The binder, a nanobody, covered a mostly helical face of a PIN domain-containing protein from an unclassified member of *Candidatus* Bathyarchaeota. PIN domains are best known as nucleases. The face mixed greasy and aromatic side chains with acidic and basic ones, and short loops lay at its edges. Every structure and effect described here was computed, not measured: likely, but unverified.

Target sequence: MAGRAEAVIDASVVVKWFSEEEGTQSALKLRGEHIDGVMTLMAPDLLLYEVANALRYKPGFNEEKVGMAIGDLMDIQIDLIVPSRELVERSTALAYEYDITVYDSCYLALSEAMGVSLQTSDKRFYDNAKASGRLEHI

Starting nanobody sequence: QVQLQESGGGLVQAGGSLRLSCKASGILLEESSTTWYRQAPGKERELVALIFRGGPASTVDSVKGRFTISRDNVQNTVYLEMNNLKPEDTAVYYCNALVFSLGKKYWGQGTQVTVSS

A model of the two together, with the target as the first chain:
Amino acid sequence: MAGRAEAVIDASVVVKWFSEEEGTQSALKLRGEHIDGVMTLMAPDLLLYEVANALRYKPGFNEEKVGMAIGDLMDIQIDLIVPSRELVERSTALAYEYDITVYDSCYLALSEAMGVSLQTSDKRFYDNAKASGRLEHI
Amino acid sequence: QVQLQESGGGLVQAGGSLRLSCKASGILLEESSTTWYRQAPGKERELVALIFRGGPASTVDSVKGRFTISRDNVQNTVYLEMNNLKPEDTAVYYCNALVFSLGKKYWGQGTQVTVSS
Repeated sequence: MAGRAEAVIDASVVVKWFSEEEGTQSALKLRGEHIDGVMTLMAPDLLLYEVANALRYKPGFNEEKVGMAIGDLMDIQIDLIVPSRELVERSTALAYEYDITVYDSCYLALSEAMGVSLQTSDKRFYDNAKASGRLEHI
Repeated sequence: QVQLQESGGGLVQAGGSLRLSCKASGILLEESSTTWYRQAPGKERELVALIFRGGPASTVDSVKGRFTISRDNVQNTVYLEMNNLKPEDTAVYYCNALVFSLGKKYWGQGTQVTVSS
């Protein structure tokens, strides 16, 4: 469809949907574009665990509130991608290439496979892998 | 039919105070994430304050200590209390509510705040 964009997002962006911090305005804009159908957002299914873990350590969160946030995240219905052999193998190669964790490189591998940008708020990840040409720091 | 209705804007002298209201019908604000944005002429709409589903409330750094967001679940209304207003706070203020289970967001029509020096 004309006008529809696609992007991969990581946990650093999604956490800002549930906590106010630097970059929250840009993160909420991406969420809003997805809800409006202007942008299709996707991520590895690892995202759910990374967001839950990040929120667990934030002030003001408890078991009930983390569960609520994860339910809300799932209700928004971004495209969560299960790993394939090919995706994991490529993630591993990218982890060695850019000297990053596989937990980070799986997002980059997905953006590569889908031919779309990876939106991140993680400056260290961005700096380490920006040579790939696929990351946008928000 | 879902409606968000902002009110409480107006003209105020610098240093003054206003309280904006966002009253909802057709949805429960306690089951939503509610956000105040503002847009000055010629500028992009910017985040001012938010109250998350489940209750945490926050304001952005530029208004911290001056603005407070709160929710009254009985009146189904979210407030933005604005104190020590400055001319740079002049803008149209918009209320936005996201209902996650519906995957929908709703906007009010906006209320003008004008701060004179």

Residues were numbered sequentially along each chain. In the starting model, the binder's framework reached target Q25 through backbone hydrogen bonds from R45 and L47, and L47 also lay against T24. From CDR2, L50 and S58 met target E20, S58 with a hydrogen bond; F52 covered W17, F18 and S19; and R53 touched M68 and formed a salt bridge with D72. From CDR3, L98 rested on R31 and I35, F100 on F18, D72 and I76, and K105 sat by G32 and paired with D36. This was the first current lead.

The first variant combined S58R in CDR2 with G103A in CDR3. Predicted affinity fell sharply. In the current lead, S58 hydrogen-bonded to target E20, while G103 only grazed I35. The variant had no reliable modelled placement, so its contacts could not explain the fall, nor could the two substitutions be separated. The lead was kept.

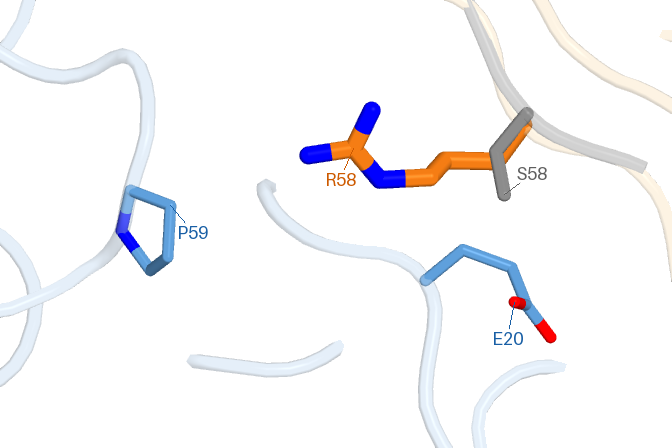
S58R, with the new side chain in orange, the old one in gray and target residues E20 and P59 in blue; the variant is laid onto the earlier design's pose. Here and below, any dashes link polar atoms that lie close in one sampled model; a bond that most other predictions lack is treated as absent in the text.

G103Y, tried alone on the same lead, was predicted to be deleterious. The glycine had offered target I35 almost nothing. The tyrosine hydrogen-bonded to H34, both its side chain and its backbone, and also lay against I35, I76 and Q77. More contacts thus came with a worse prediction, and nothing in them accounted for it. The lead stood.

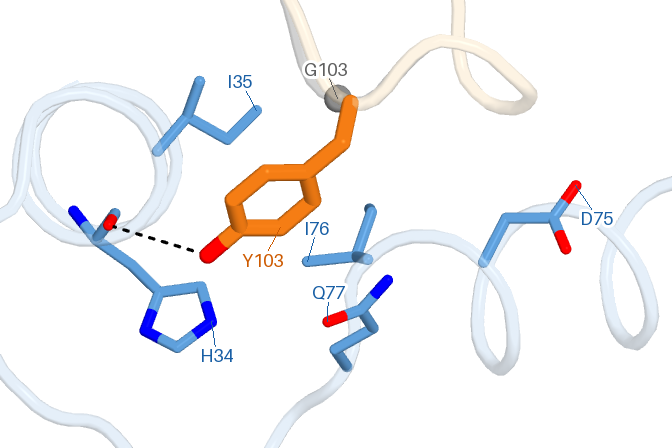
G103Y beside target residues H34, I35, D75, I76 and Q77.

The next variant carried G54S, in CDR2. It underperformed the current lead in silico by a wide margin. G54 had made only slight contact with target K65 and M68. Serine is larger than glycine and may have fitted poorly in so close a spot, but the model gave no dependable pose in which to check this. G54 remained.

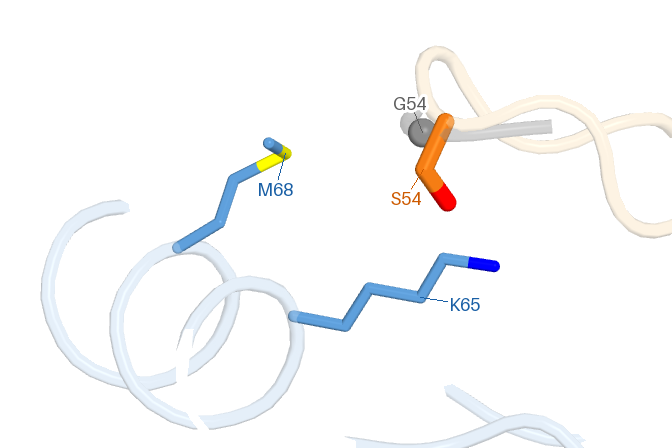
G54S near target residues K65 and M68, with the variant laid onto the earlier design's pose.

F100M replaced an aromatic CDR3 side chain with a flexible, unbranched one. Its predicted effect was strongly deleterious. F100 had touched target F18, D72 and I76; M100 kept D72 and I76, gained R31 and lost F18. Elsewhere, F52 exchanged S19 for F61, M68 and A69, and S58 lost its hydrogen bond to E20. The lost contact with F18, aromatic against aromatic, may have contributed. F100 was retained in the lead.

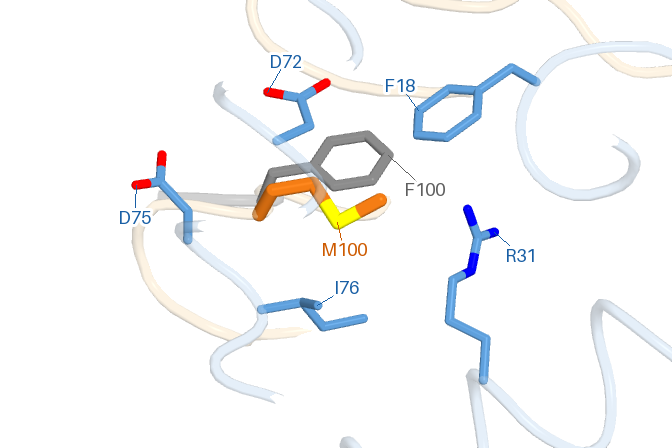
F100M among target residues F18, R31, D72, D75 and I76.

R53K + F100M came next, pairing a CDR2 substitution with the CDR3 change just described. Predicted affinity again dropped far below that of the current lead. R53 had bridged to target D72 and touched M68. Lysine keeps the positive charge, but neither new side chain was placed with confidence, so the part played by R53K stayed unknown. Neither substitution was carried forward.

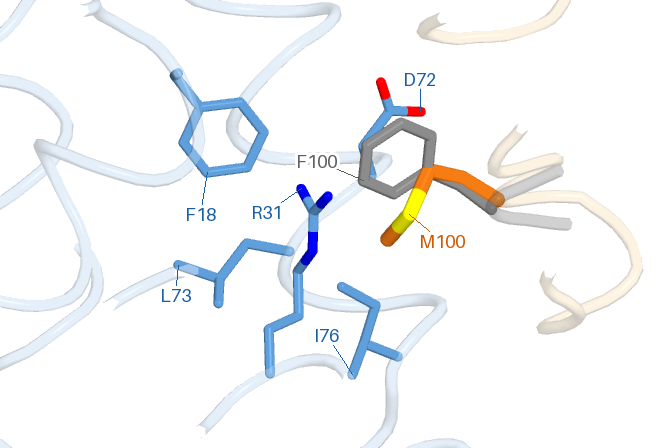
F100M from the double variant, laid onto the earlier design's pose, with target residues F18, R31, D72, L73 and I76.

G103R returned to the CDR3 glycine that had grazed target I35. This variant outperformed the current lead in silico and replaced it. The arginine lay against D75, I76 and Q77 and hydrogen-bonded to Q77, while R53 added contact with D72. A plausible reason is that a long, positively charged side chain suited a patch offering both an acid and a polar partner, neither of which the glycine had touched.

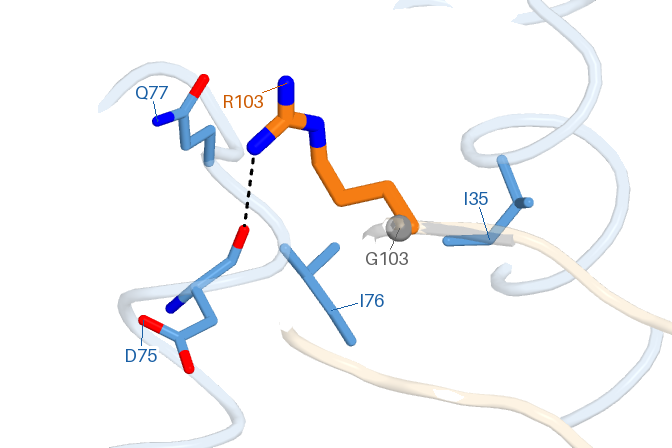
G103R extending toward target residues I35, D75, I76 and Q77.

On this new lead, S58N + F100L altered CDR2 and CDR3 together. The pair was predicted to be severely deleterious. S58 had held target E20 by a hydrogen bond, and F100 had covered F18, D72 and I76. No trustworthy placement emerged for N58 or L100, so the contacts gave no explanation and the loss could not be assigned to either. The lead did not change.

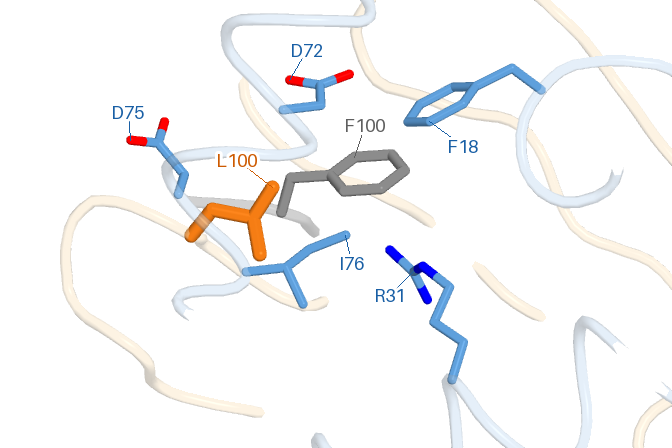
F100L beside target residues F18, R31, D72, D75 and I76.

R103K + K105F changed two basic CDR3 residues. Predicted affinity fell, though less drastically. K103 kept its contact with target I76 and hydrogen-bonded to that residue's backbone, but lost D75 and Q77. F105 still lay against G32 and I35, yet could no longer pair with D36, since phenylalanine carries no charge. That missing salt bridge probably contributed, although the double variant could not separate it from the change at 103. R103 and K105 both stayed.

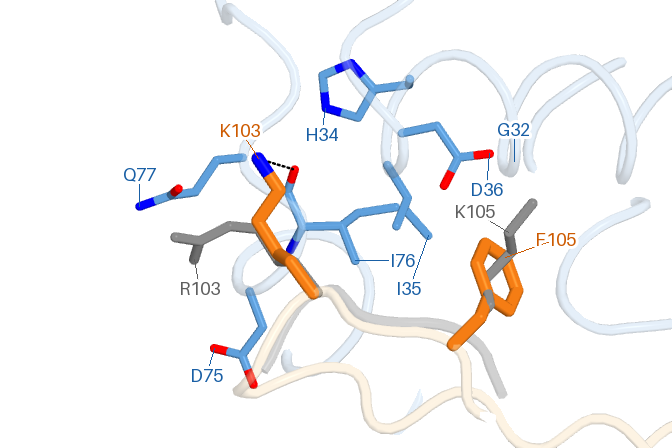
R103K and K105F near target residues G32, H34, I35, D36, D75, I76 and Q77.

G54S was then tried again, now with R103 present. The variant underperformed the current lead once more, by a smaller margin than before. S54 touched target K65, and R103 gained a hydrogen bond to the backbone of I76. Against that, L47 lost its backbone hydrogen bond to Q25 and L50 its contact with E20. The bulk added at 54 may have disturbed its neighbors in CDR2 and the framework. Glycine was kept.

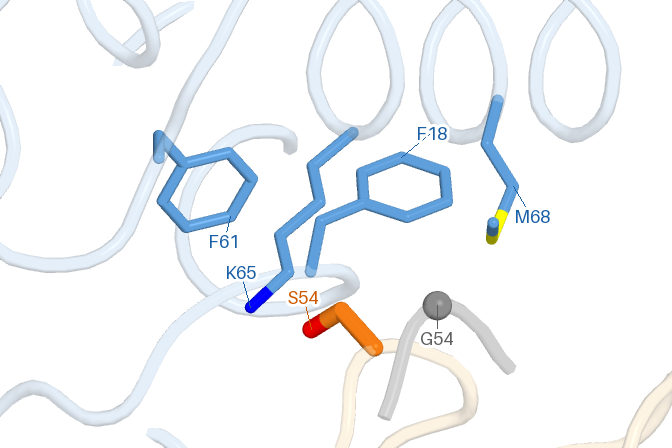
G54S with target residues F18, F61, K65 and M68.

L50I exchanged one greasy CDR2 side chain for another of the same size but different branching. It was predicted to be deleterious. L50 had lain against target E20; I50 met L28 instead, and S58 lost its hydrogen bond to E20. The apolar contact gained may not have repaid the weaker hold on E20. The lead kept L50.

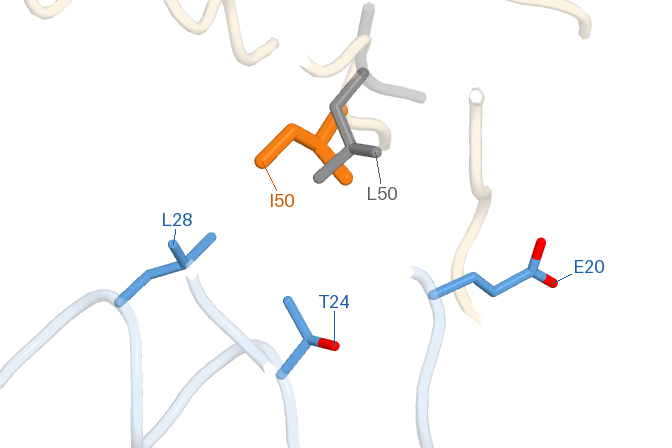
L50I near target residues E20, T24 and L28.

P56I, also in CDR2, was predicted to be neutral. P56 had touched only target K65, whereas I56 reached G60 and F61 as well. The larger apolar surface brought no net gain in the prediction, and the contacts did not show why. The substitution was not adopted at this point.

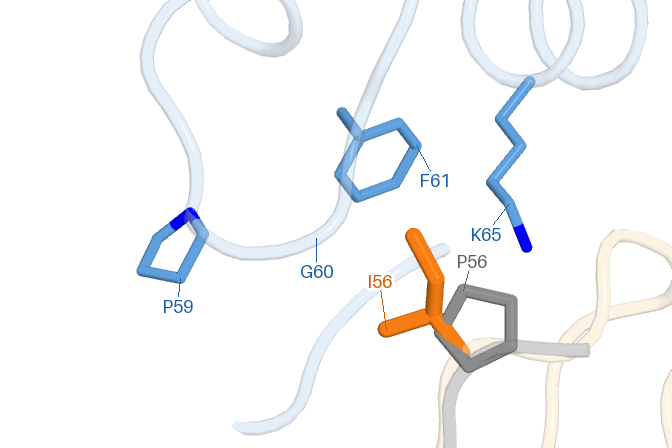
P56I facing target residues P59, G60, F61 and K65.

F52Y + L98V joined a CDR2 substitution to one in CDR3. Predicted affinity rose, and the pair became the current lead. F52 had covered target W17, F18 and S19. Y52 kept F18, added F61, A69 and D72, and hydrogen-bonded to D72 and to the backbone of M68 and A69. V98 still touched R31 and I35. There were losses too: S58 gave up its hydrogen bond to E20, and K105 its contact with G32. Tyrosine's polar hydroxyl, absent from phenylalanine, may explain part of the rise, but the two substitutions were not tested apart.

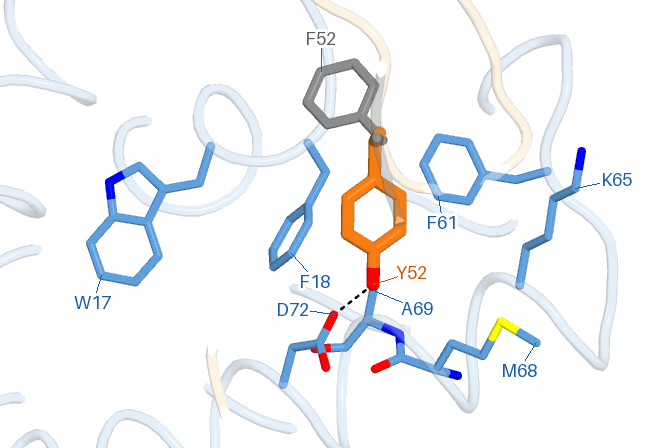
F52Y among target residues W17, F18, F61, K65, M68, A69 and D72.

P56I + F100M brought back two substitutions already seen on earlier leads. In this setting the pair was predicted to be beneficial, and both were carried forward. I56 extended the proline's contact with target F61 to G60 and K65. M100 kept all four of the phenylalanine's contacts, F18, R31, D72 and I76, and Y52 gained M68. V98 lost I35, and R103 lost its packing against D75. Methionine may have been tolerated here because, unlike in its first trial, it still reached F18. How much each substitution gave could not be told.

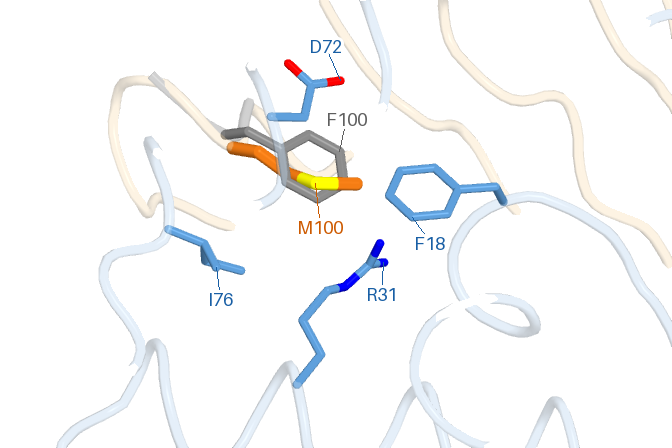
F100M with target residues F18, R31, D72 and I76.

R53K + S58V altered two CDR2 positions. Predicted affinity declined. The binder shifted on the target: K53 paired with D75 instead of D72, and V58 lay against F18 instead of E20. E46 and Y52 made new hydrogen bonds, to Q25, R31 and the backbone of W17, while R45 and L47 lost their backbone hydrogen bonds to Q25. Valine's side chain cannot hydrogen-bond, so losing the serine's tie to E20 may have favored the shift, though R53K changed at the same time. The lead was unaltered.

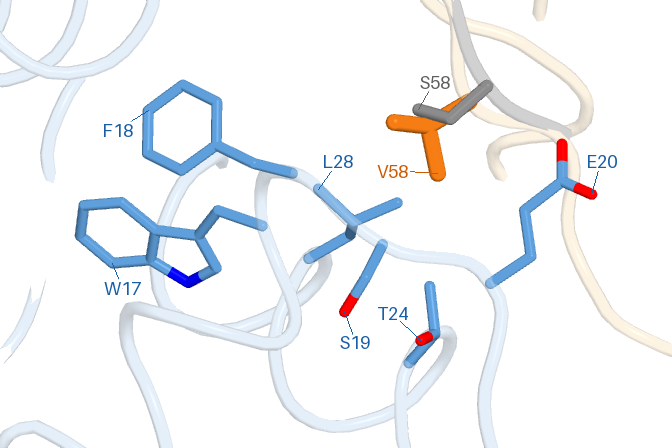
S58V with target residues W17, F18, S19, E20, T24 and L28, the old binder laid onto the new pose.

S58V + S101R paired the same valine with a CDR3 change. This variant ranked far below the current lead in predicted affinity. V58 still touched target E20 but had lost the hydrogen bond to its backbone, and the binder's acidic D61 now sat near E20, a probable repulsion. R101 made less contact with D75 than S101 had, despite its opposite charge. G54 also lost its backbone hydrogen bond to K65. The two substitutions could not be judged separately, and neither was kept.

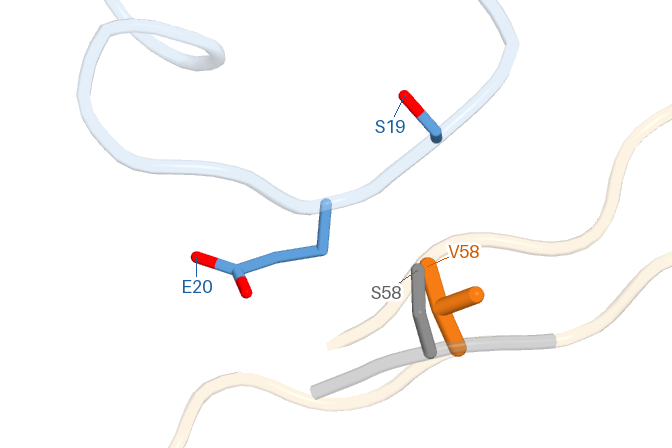
S58V beside target residues S19 and E20.

The best design overall was therefore the lead formed by P56I + F100M, which also carried G103R, F52Y and L98V. Its predicted affinity was far above that of the starting nanobody, and its modelled interface was confident.

Final nanobody sequence: QVQLQESGGGLVQAGGSLRLSCKASGILLEESSTTWYRQAPGKERELVALIYRGGIASTVDSVKGRFTISRDNVQNTVYLEMNNLKPEDTAVYYCNAVVMSLRKKYWGQGTQVTVSS

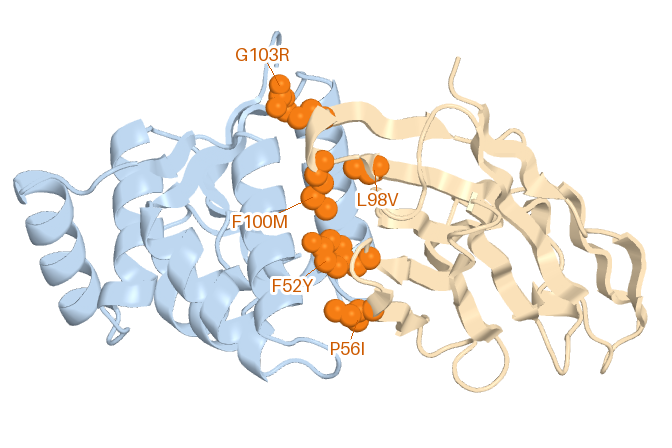
The whole final complex, with the target in pale blue, the binder in pale orange and the side chains that differ from the start as orange spheres.

Taken together, the predictions favor a binder that grips this helical face at several points. At 52, in the center, they favor an aromatic side chain that can also hydrogen-bond, as tyrosine did with target D72 and the backbone of M68 and A69, although its gain came alongside L98V. At 103 they favor arginine: it improved on glycine by itself, whereas tyrosine did worse, and lysine did worse when paired with K105F. Basic side chains also suit 53 and 105, facing D72 and D36; replacing either accompanied a decline, but always beside another substitution.

Position 100 needs an apolar side chain that reaches F18, and its best choice depends on the rest of the interface, since methionine was harmful early and acceptable later. Isoleucine at 56 can cover G60, F61 and K65, but was neutral alone. The predictions favor keeping glycine at 54, where serine failed twice, and leucine at 50. They also favor a small, polar serine at 58, near E20: arginine, asparagine and valine all appeared in weaker variants, though never alone. What to avoid, then, is bulk at 54, the loss of positive charge opposite the acids, and the assumption that more contacts mean a better prediction, which G103Y contradicted.